Designing a nanobody against ribosome-recycling factor

The target is ribosome-recycling factor from Bacteroides thetaiotaomicron: MVDVKTCLDNAQEKMDMAVMYLEEALAHIRAGKASTRLLDGIRVDSYGSMVPISNVAALSTPDARSITIKPWDKSMFRAIEKAIIDSDLGIMPENNGEVIRIGIPPLTEERRRQLAKQCKAEGETAKVSVRNARRDGIDALKKAVKDGLAEDEQKNAEAKLQKIHDKYIKQIEDMLADKDKEIMTV

The starting nanobody, numbered sequentially along its chain, is: EVQLVESGGGLVQPGGSLRLSCAASGSISGAYAMAWYRQAPGKGRELVAGITSSGGTRYADSVKGRFTISRDNAKNTLYLQMNSLRPEDTAVYYCAFGKASGGGYFSDLYWGQGTLVTVSS

Here is the predicted structure of the unmutated complex.
Amino acid sequence: MVDVKTCLDNAQEKMDMAVMYLEEALAHIRAGKASTRLLDGIRVDSYGSMVPISNVAALSTPDARSITIKPWDKSMFRAIEKAIIDSDLGIMPENNGEVIRIGIPPLTEERRRQLAKQCKAEGETAKVSVRNARRDGIDALKKAVKDGLAEDEQKNAEAKLQKIHDKYIKQIEDMLADKDKEIMTV
Amino acid sequence: EVQLVESGGGLVQPGGSLRLSCAASGSISGAYAMAWYRQAPGKGRELVAGITSSGGTRYADSVKGRFTISRDNAKNTLYLQMNSLRPEDTAVYYCAFGKASGGGYFSDLYWGQGTLVTVSS
């Protein structure tokens, strides 16, 4: 017999995981503002091991349109530069022997619309996952009633589950609003 | 089916450190997420930190800068490095695993039995 606490905890876990996936998806949507997270997907060969650039270099954003990469060891300049060129970032790095610089071009109006649409689509996917998690929780509570859970306890649990659901929908909406601001200010 | 075994809990003084481990066994392939939750007495279970199969991480605001989640793919083991521990971190810590079935929806969920962390002088 699955108790109410387990039903609610399982639903919350599913909703937490939906939010984690949304956050990752939004981080990969490039908004034209410099962020070291734009480099998260790029791996560089360091002594036979593929590692993130952050493992072999200091990363900074001196302004909204620049990423500066300072390798700990000057021998890593070519490897880092090659990894950036070979990536799908689509921006040519500038290497002056002291640092590698990536200039982020301004967004066009068309590109802003594309990114906003993409963010909305990701948000809707996350909201569907949260709604499915609530539905799964309701189904588990109905099964628990067949196994002896009192109906008034079921109704109370469903109300708690609705409040949890609403909190996660709000969180998703806040995340989308923050990303939209990022897109609009570049 | 996935089984989760936590270890590394214990008694520690404020300002101290602990490293929690969660060994995962069973069918671990494809897209998934793992997380650490904690539950203090009389409180609900709360997310502490999570990590996706692609390496994205998320932290509760209360632990940012103090806790680090990581994963050893060769050992199928999730870690939580807890530094600068405070009495407020006292809780039972649970490992959780979710297997994605598409679009970020997680239909298969697994919980460990928990490991107690007590922060007290």
């Amino acid at each position: 017999m699955v108790d109410v606490k387990t039903c609610l905890d399982n639903a919350q876990e599913k909703m937490d995981m939906a939010v984690m996936y949304l956050e990752e998806a939004l981080a990969h949507i490039r908004a034209g503002k410099a962020s070291t997270r734009l480099l998260d997907g790029i791996r560089v060969d360091s002594y036979g091991s593929m590692v993130p650039i952050s493992n072999v270099a200091a990363l900074s954003t001196p302004d909204a349109r620049s990423i500066t990469i300072k390798p700990w060891d000057k021998s890593m300049f070519r490897a880092i530069e090659k990894a950036i060129i070979d990536s799908d970032l689509g921006i040519m790095p500038e290497n002056n022997g002291e640092v590698i610089r990536i200039g982020i071009p301004p967004l066009t109006e068309e590109r802003r619309r594309q990114l906003a649409k993409q963010c909305k689509a990701e948000g809707e996917t996350a909201k569907v996952s949260v709604r499915n998690a609530r539905r799964d929780g309701i189904d588990a509570l109905k099964k628990a009633v067949k196994d002896g859970l009192a109906e008034d306890e079921q109704k109370n649990a469903e109300a708690k589950l609705q409040k949890i659901h609403d909190k996660y929908i709000k969180q998703i909406e806040d995340m989308l609003a923050d990303k939209d601001k990022e897109i609009m200010t570049v | 089916e996935v089984q989760l075994v936590e270890s590394g809990g214990g008694l520690v003084q404020p300002g101290g450190s602990l490293r929690l481990s969660c060994a995962a066994s069973g069918s671990i392939s494809g897209a998934y997420a793992m997380a650490w939750y904690r539950q203090a007495p009389g409180k609900g279970r709360e997310l502490v930190a999570g990590i996706t199969s692609s390496g994205g991480t998320r932290y509760a605001d209360s632990v940012k800068g103090r806790f680090t989640i990581s994963r050893d793919n060769a050992k199928n083991t999730l870690y939580l490095q807890m530094n600068s521990l405070r009495p407020e971190d006292t809780a039972v810590y649970y490992c959780a695993f979710g297997k994605a079935s598409g679009g970020g929806y997680f239909s298969d969920l697994y919980w460990g039995q928990g490991t107690l962390v007590t922060v007290s002088s």

All structures and binding changes here are computed predictions, not measurements.

True or false: with Y to F at position 32, the binder no longer binds as well as the baseline, the best design so far. False; it is predicted to bind about as well. Neither ring makes steady target contact from this CDR1 position, so the hydroxyl seems dispensable. The starting design remains the baseline.

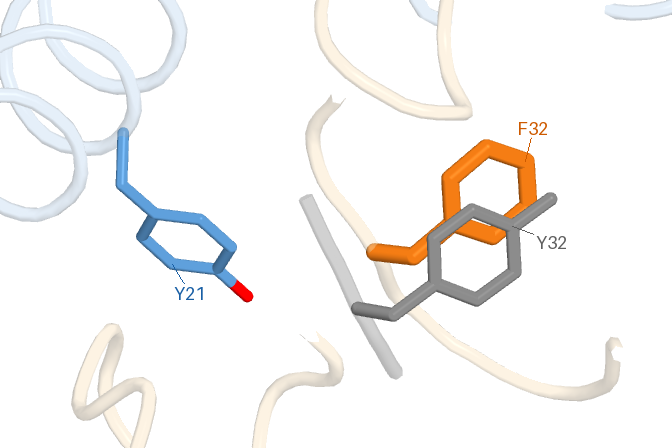
Y to F at position 32 near target Y21, with the old side chain gray, the new one orange and target residues blue. Throughout, dashed lines are the polar contacts of just the one model drawn; the description keeps to bonds found in a majority of the models.

After G to F at position 103 and L to E at position 109, how well does the nanobody bind? Probably far less well, and both mutations are dropped. In the baseline's CDR3, G103 makes a backbone hydrogen bond to target S129, while L109 rests against target E13, K14 and M17. The variant has no reliable pose, and this pair alone cannot show which mutation is responsible.

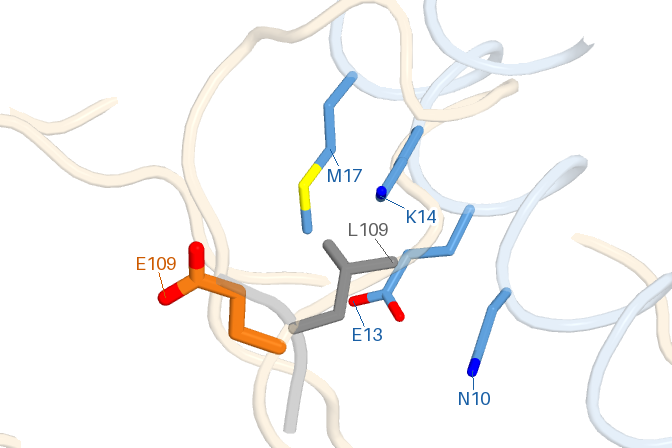
L to E at position 109, laid onto the baseline pose, with target N10, E13, K14 and M17.

Suppose only L to E at position 109 were introduced. What would happen to binding? It would probably weaken greatly, so L109 stays. This mutation is enough to leave the placement uncertain. Leucine can cover target M17 and the hydrocarbon stems of E13 and K14, whereas glutamate would plausibly bury a negative charge beside E13.

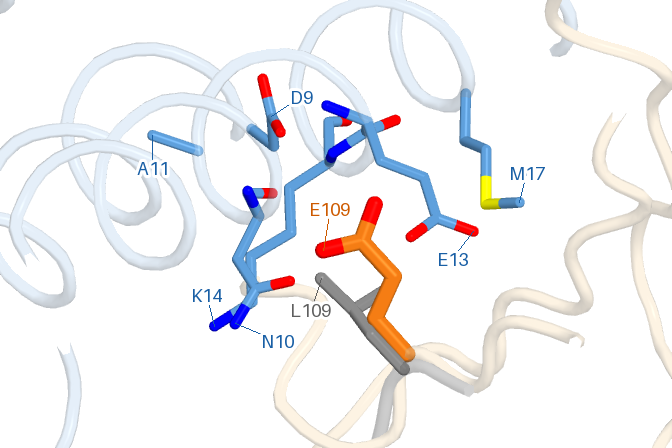
L to E at position 109, laid onto the baseline pose, with target D9, N10, A11, E13, K14 and M17.

True or false: G to R at position 56 weakens binding. True, according to the prediction, so glycine stays. In CDR2, G56 only grazes target E24, while arginine lies against E24 and A27, and binder A31 gains contact with target Y21. However, binder A33, L47 and G103 lose their contacts with target M17, D16 and S129, respectively. Accommodating arginine may shift the whole binder.

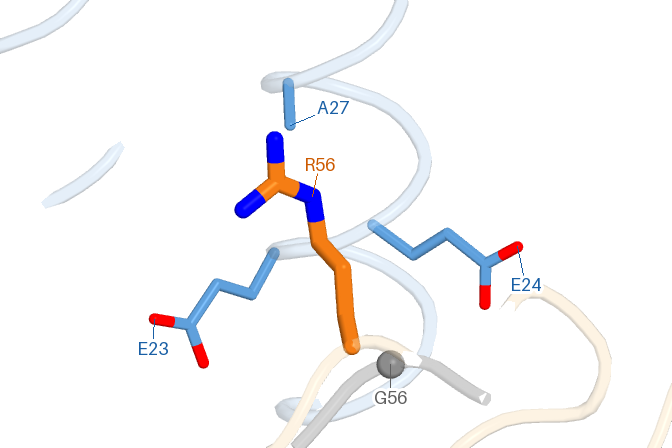
G to R at position 56, with target E23, E24 and A27.

With T to H at position 52 and A to K at position 96, how well does the binder hold on? Probably far less well, and neither is kept. T52 in CDR2 hydrogen-bonds to target E24, while A96 at the base of CDR3 has no lasting target contact. The variant finds no dependable pose. Histidine could disrupt the bond, or lysine could disturb the nanobody itself.

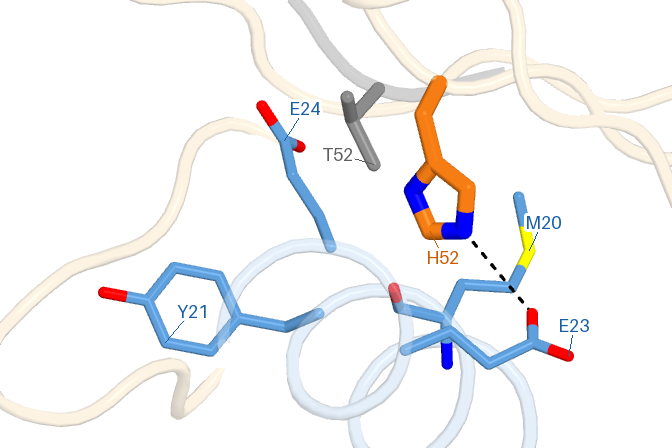
T to H at position 52, with target M20, Y21, E23 and E24.

Suppose position 109 went from L to F. What would follow? Predicted binding weakens greatly, and leucine stays. Phenylalanine touches the same target residues, E13, K14 and M17, so the contacts do not explain the loss. Perhaps a broad, flat ring fits this site poorly despite being hydrophobic.

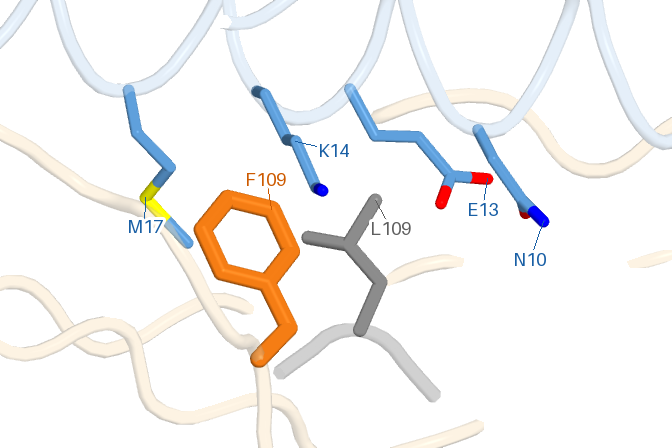
L to F at position 109, with target N10, E13, K14 and M17.

True or false: with S to T at position 107, the binder falls behind the baseline. False; its predicted binding is about the same, and the baseline stands. Both small CDR3 side chains merely brush target K14. Binder R58 gains contact with target V19, without evident benefit.

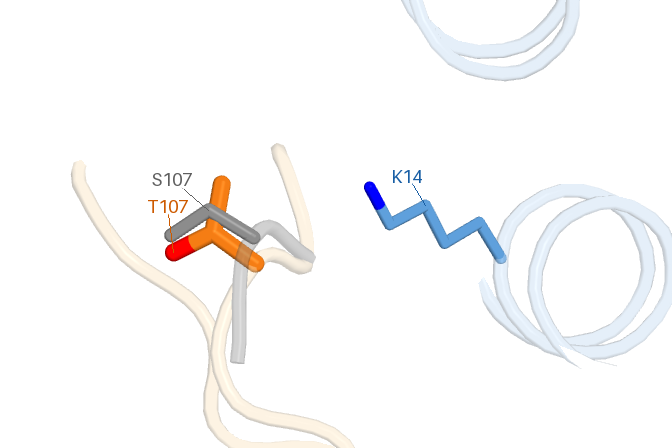
S to T at position 107, with target K14.

After G to K at position 50 and S to H at position 54, how well does it bind? Probably far less well, so both are discarded. In CDR2, G50 lightly touches target M20 and S54 hydrogen-bonds to target E24. The variant cannot be placed with confidence. Either larger side chain might crowd the interface, but their effects are not separated.

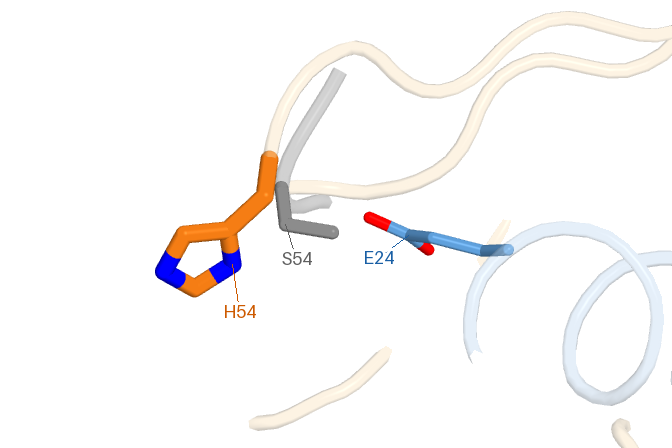
S to H at position 54, laid onto the baseline pose, with target E24.

Suppose R to H at position 58 were introduced. What would happen? Binding would probably weaken greatly, so arginine stays. R58 in CDR2 lies against target M20 and forms a salt bridge with E23, whereas the variant has no reliable pose. Histidine, shorter and mostly uncharged, probably cannot replace that bridge.

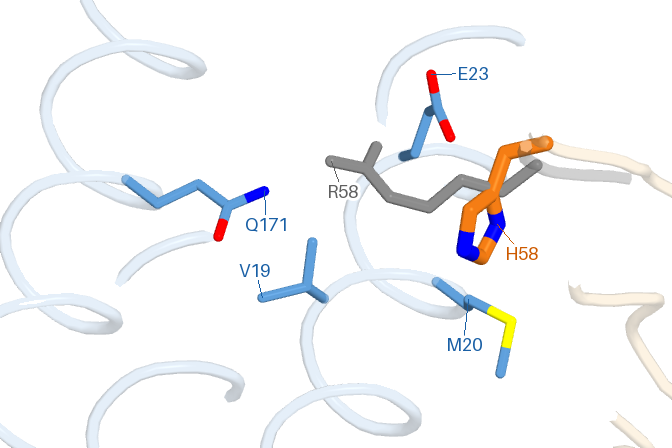
R to H at position 58, laid onto the baseline pose, with target V19, M20, E23 and Q171.

True or false: G to H at position 104 together with F to G at position 106 weakens binding. False; the prediction hardly changes, and neither is adopted. In CDR3, F106 covers target M17 and Y21, while glycine only grazes K14 and M17. Position 104 shifts its light contacts from target A18, Y21 and S129 to V128, S129 and N132.

Elsewhere, binder A33 moves from target M17 to M20, and binder R45 and S53 gain hydrogen bonds to target D9 and E24. Binder G103 and Y105 lose contacts with target S129 and N132. These gains and losses may roughly cancel.

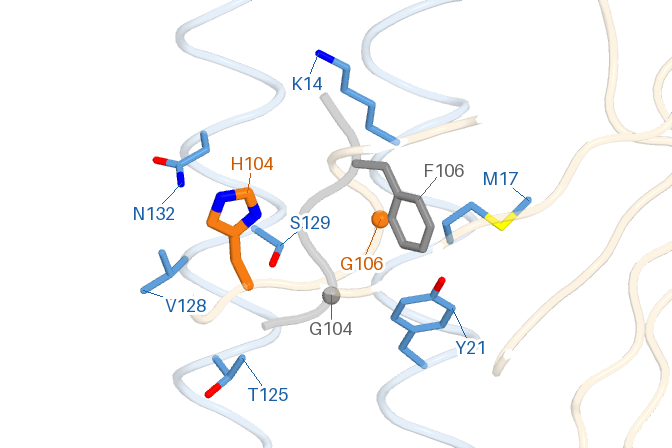
G to H at position 104 and F to G at position 106, with target K14, M17, Y21, T125, V128, S129 and N132.

After Y to F at position 32 and A to P at position 100, how well does the nanobody bind? Probably better, and this variant becomes the baseline. A100 in CDR3 has no steady target contact, but proline settles against target Y21, although binder A33 loses M17. F32 still makes no steady contact and changes little alone, so proline is the likelier contributor. Its ring suits an aromatic neighbor and may stiffen the loop.

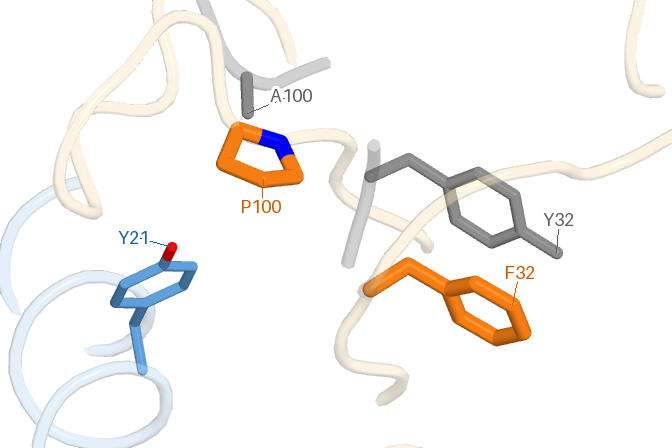
A to P at position 100 and Y to F at position 32, with target Y21.

Suppose R to Y at position 58 and G to H at position 103 came together. What would happen to binding? It would probably weaken greatly, and neither is kept. Tyrosine touches target M20 and E23 but loses the salt bridge. H103 keeps the backbone bond to target S129 and adds contact with T125. The missing charge is a plausible cause, given the earlier histidine at 58, though H103 may contribute.

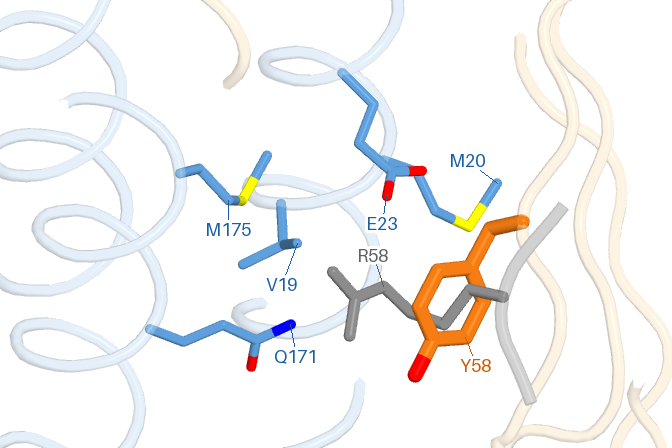
R to Y at position 58, with target V19, M20, E23, Q171 and M175.

True or false: S to G at position 54 costs the binder some grip. False; it is expected to bind about as well, and serine stays. Glycine still hydrogen-bonds to target E24, using its backbone, which may make the hydroxyl unnecessary.

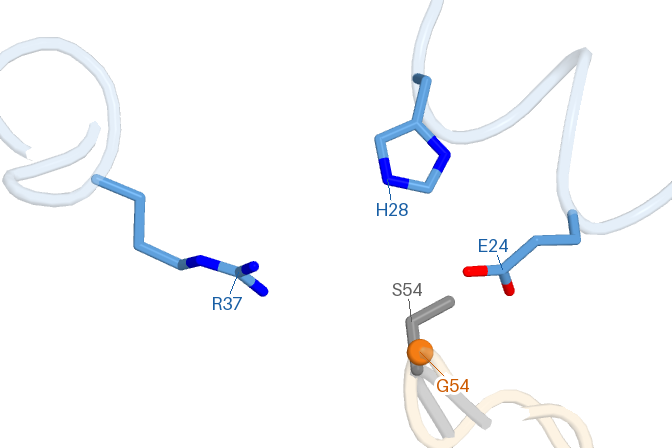
S to G at position 54, with target E24, H28 and R37.

After S to I at position 107, how well does it bind? Probably better, and this becomes the baseline. Serine's backbone bond to target K14 gives way to isoleucine nestling against M17 and A18. Isoleucine plausibly covers a hydrophobic patch that serine and threonine are too small and polar to exploit. Binder S53 and the S54 backbone also gain bonds to target E24, while binder G103 and Y105 release target S129 and Y105 meets T125.

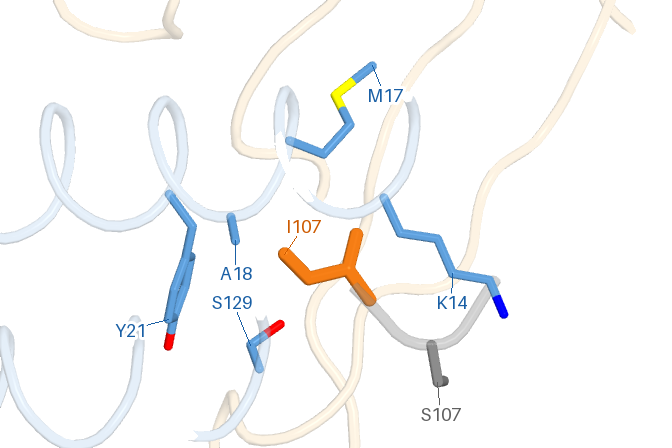
S to I at position 107, with the old binder laid onto the new pose and target K14, M17, A18, Y21 and S129.

Suppose L to I at position 109 were introduced. What would happen? Binding would likely improve, and the mutation is carried forward. Both isomers contact target E13, K14 and M17, so the contacts leave the gain unexplained. Isoleucine's branching nearer the backbone may fit more snugly.

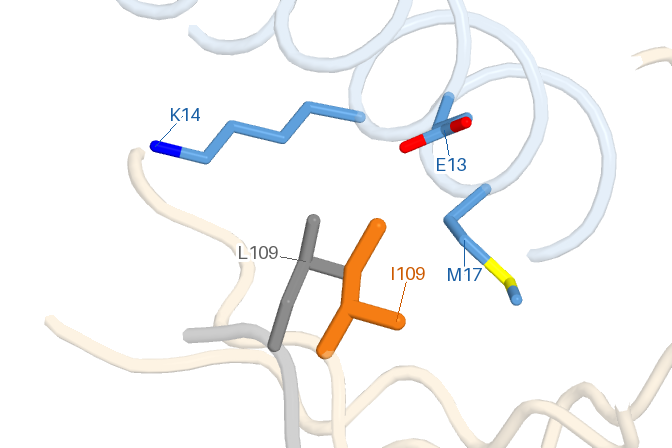
L to I at position 109, with target E13, K14 and M17.

The best design overall carries F32, P100, I107 and I109, and is predicted to bind far better than the start: EVQLVESGGGLVQPGGSLRLSCAASGSISGAFAMAWYRQAPGKGRELVAGITSSGGTRYADSVKGRFTISRDNAKNTLYLQMNSLRPEDTAVYYCAFGKPSGGGYFIDIYWGQGTLVTVSS

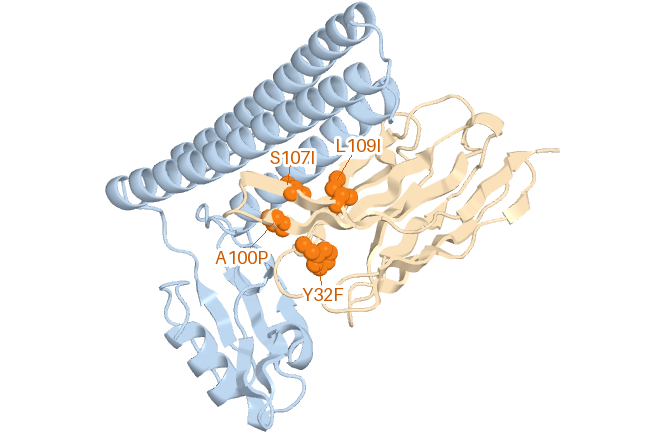
The final complex, with the target pale blue, the binder pale orange and side chains that differ from the start as orange spheres.

The predictions favor compact hydrophobic CDR3 side chains against the target's helical surface: proline at 100 on Y21, isoleucine at 107 on M17, A18 and Y21, and isoleucine at 109 on E13, K14 and M17. They also favor polar partners for the target's acids, with arginine at 58 for E23 and small hydrogen-bonding residues at 52 to 54 for E24. In the final model, framework Y37 and R45 add bonds to target D16 and E13, while binder Y105 and F106 rest on the helix bearing T125, V128 and N132.

The predictions disfavor glutamate or phenylalanine at 109, arginine at 56 and losing the arginine at 58. Larger residues at 50, 52, 54, 96 and 103 merit caution, though they appear only in paired mutations.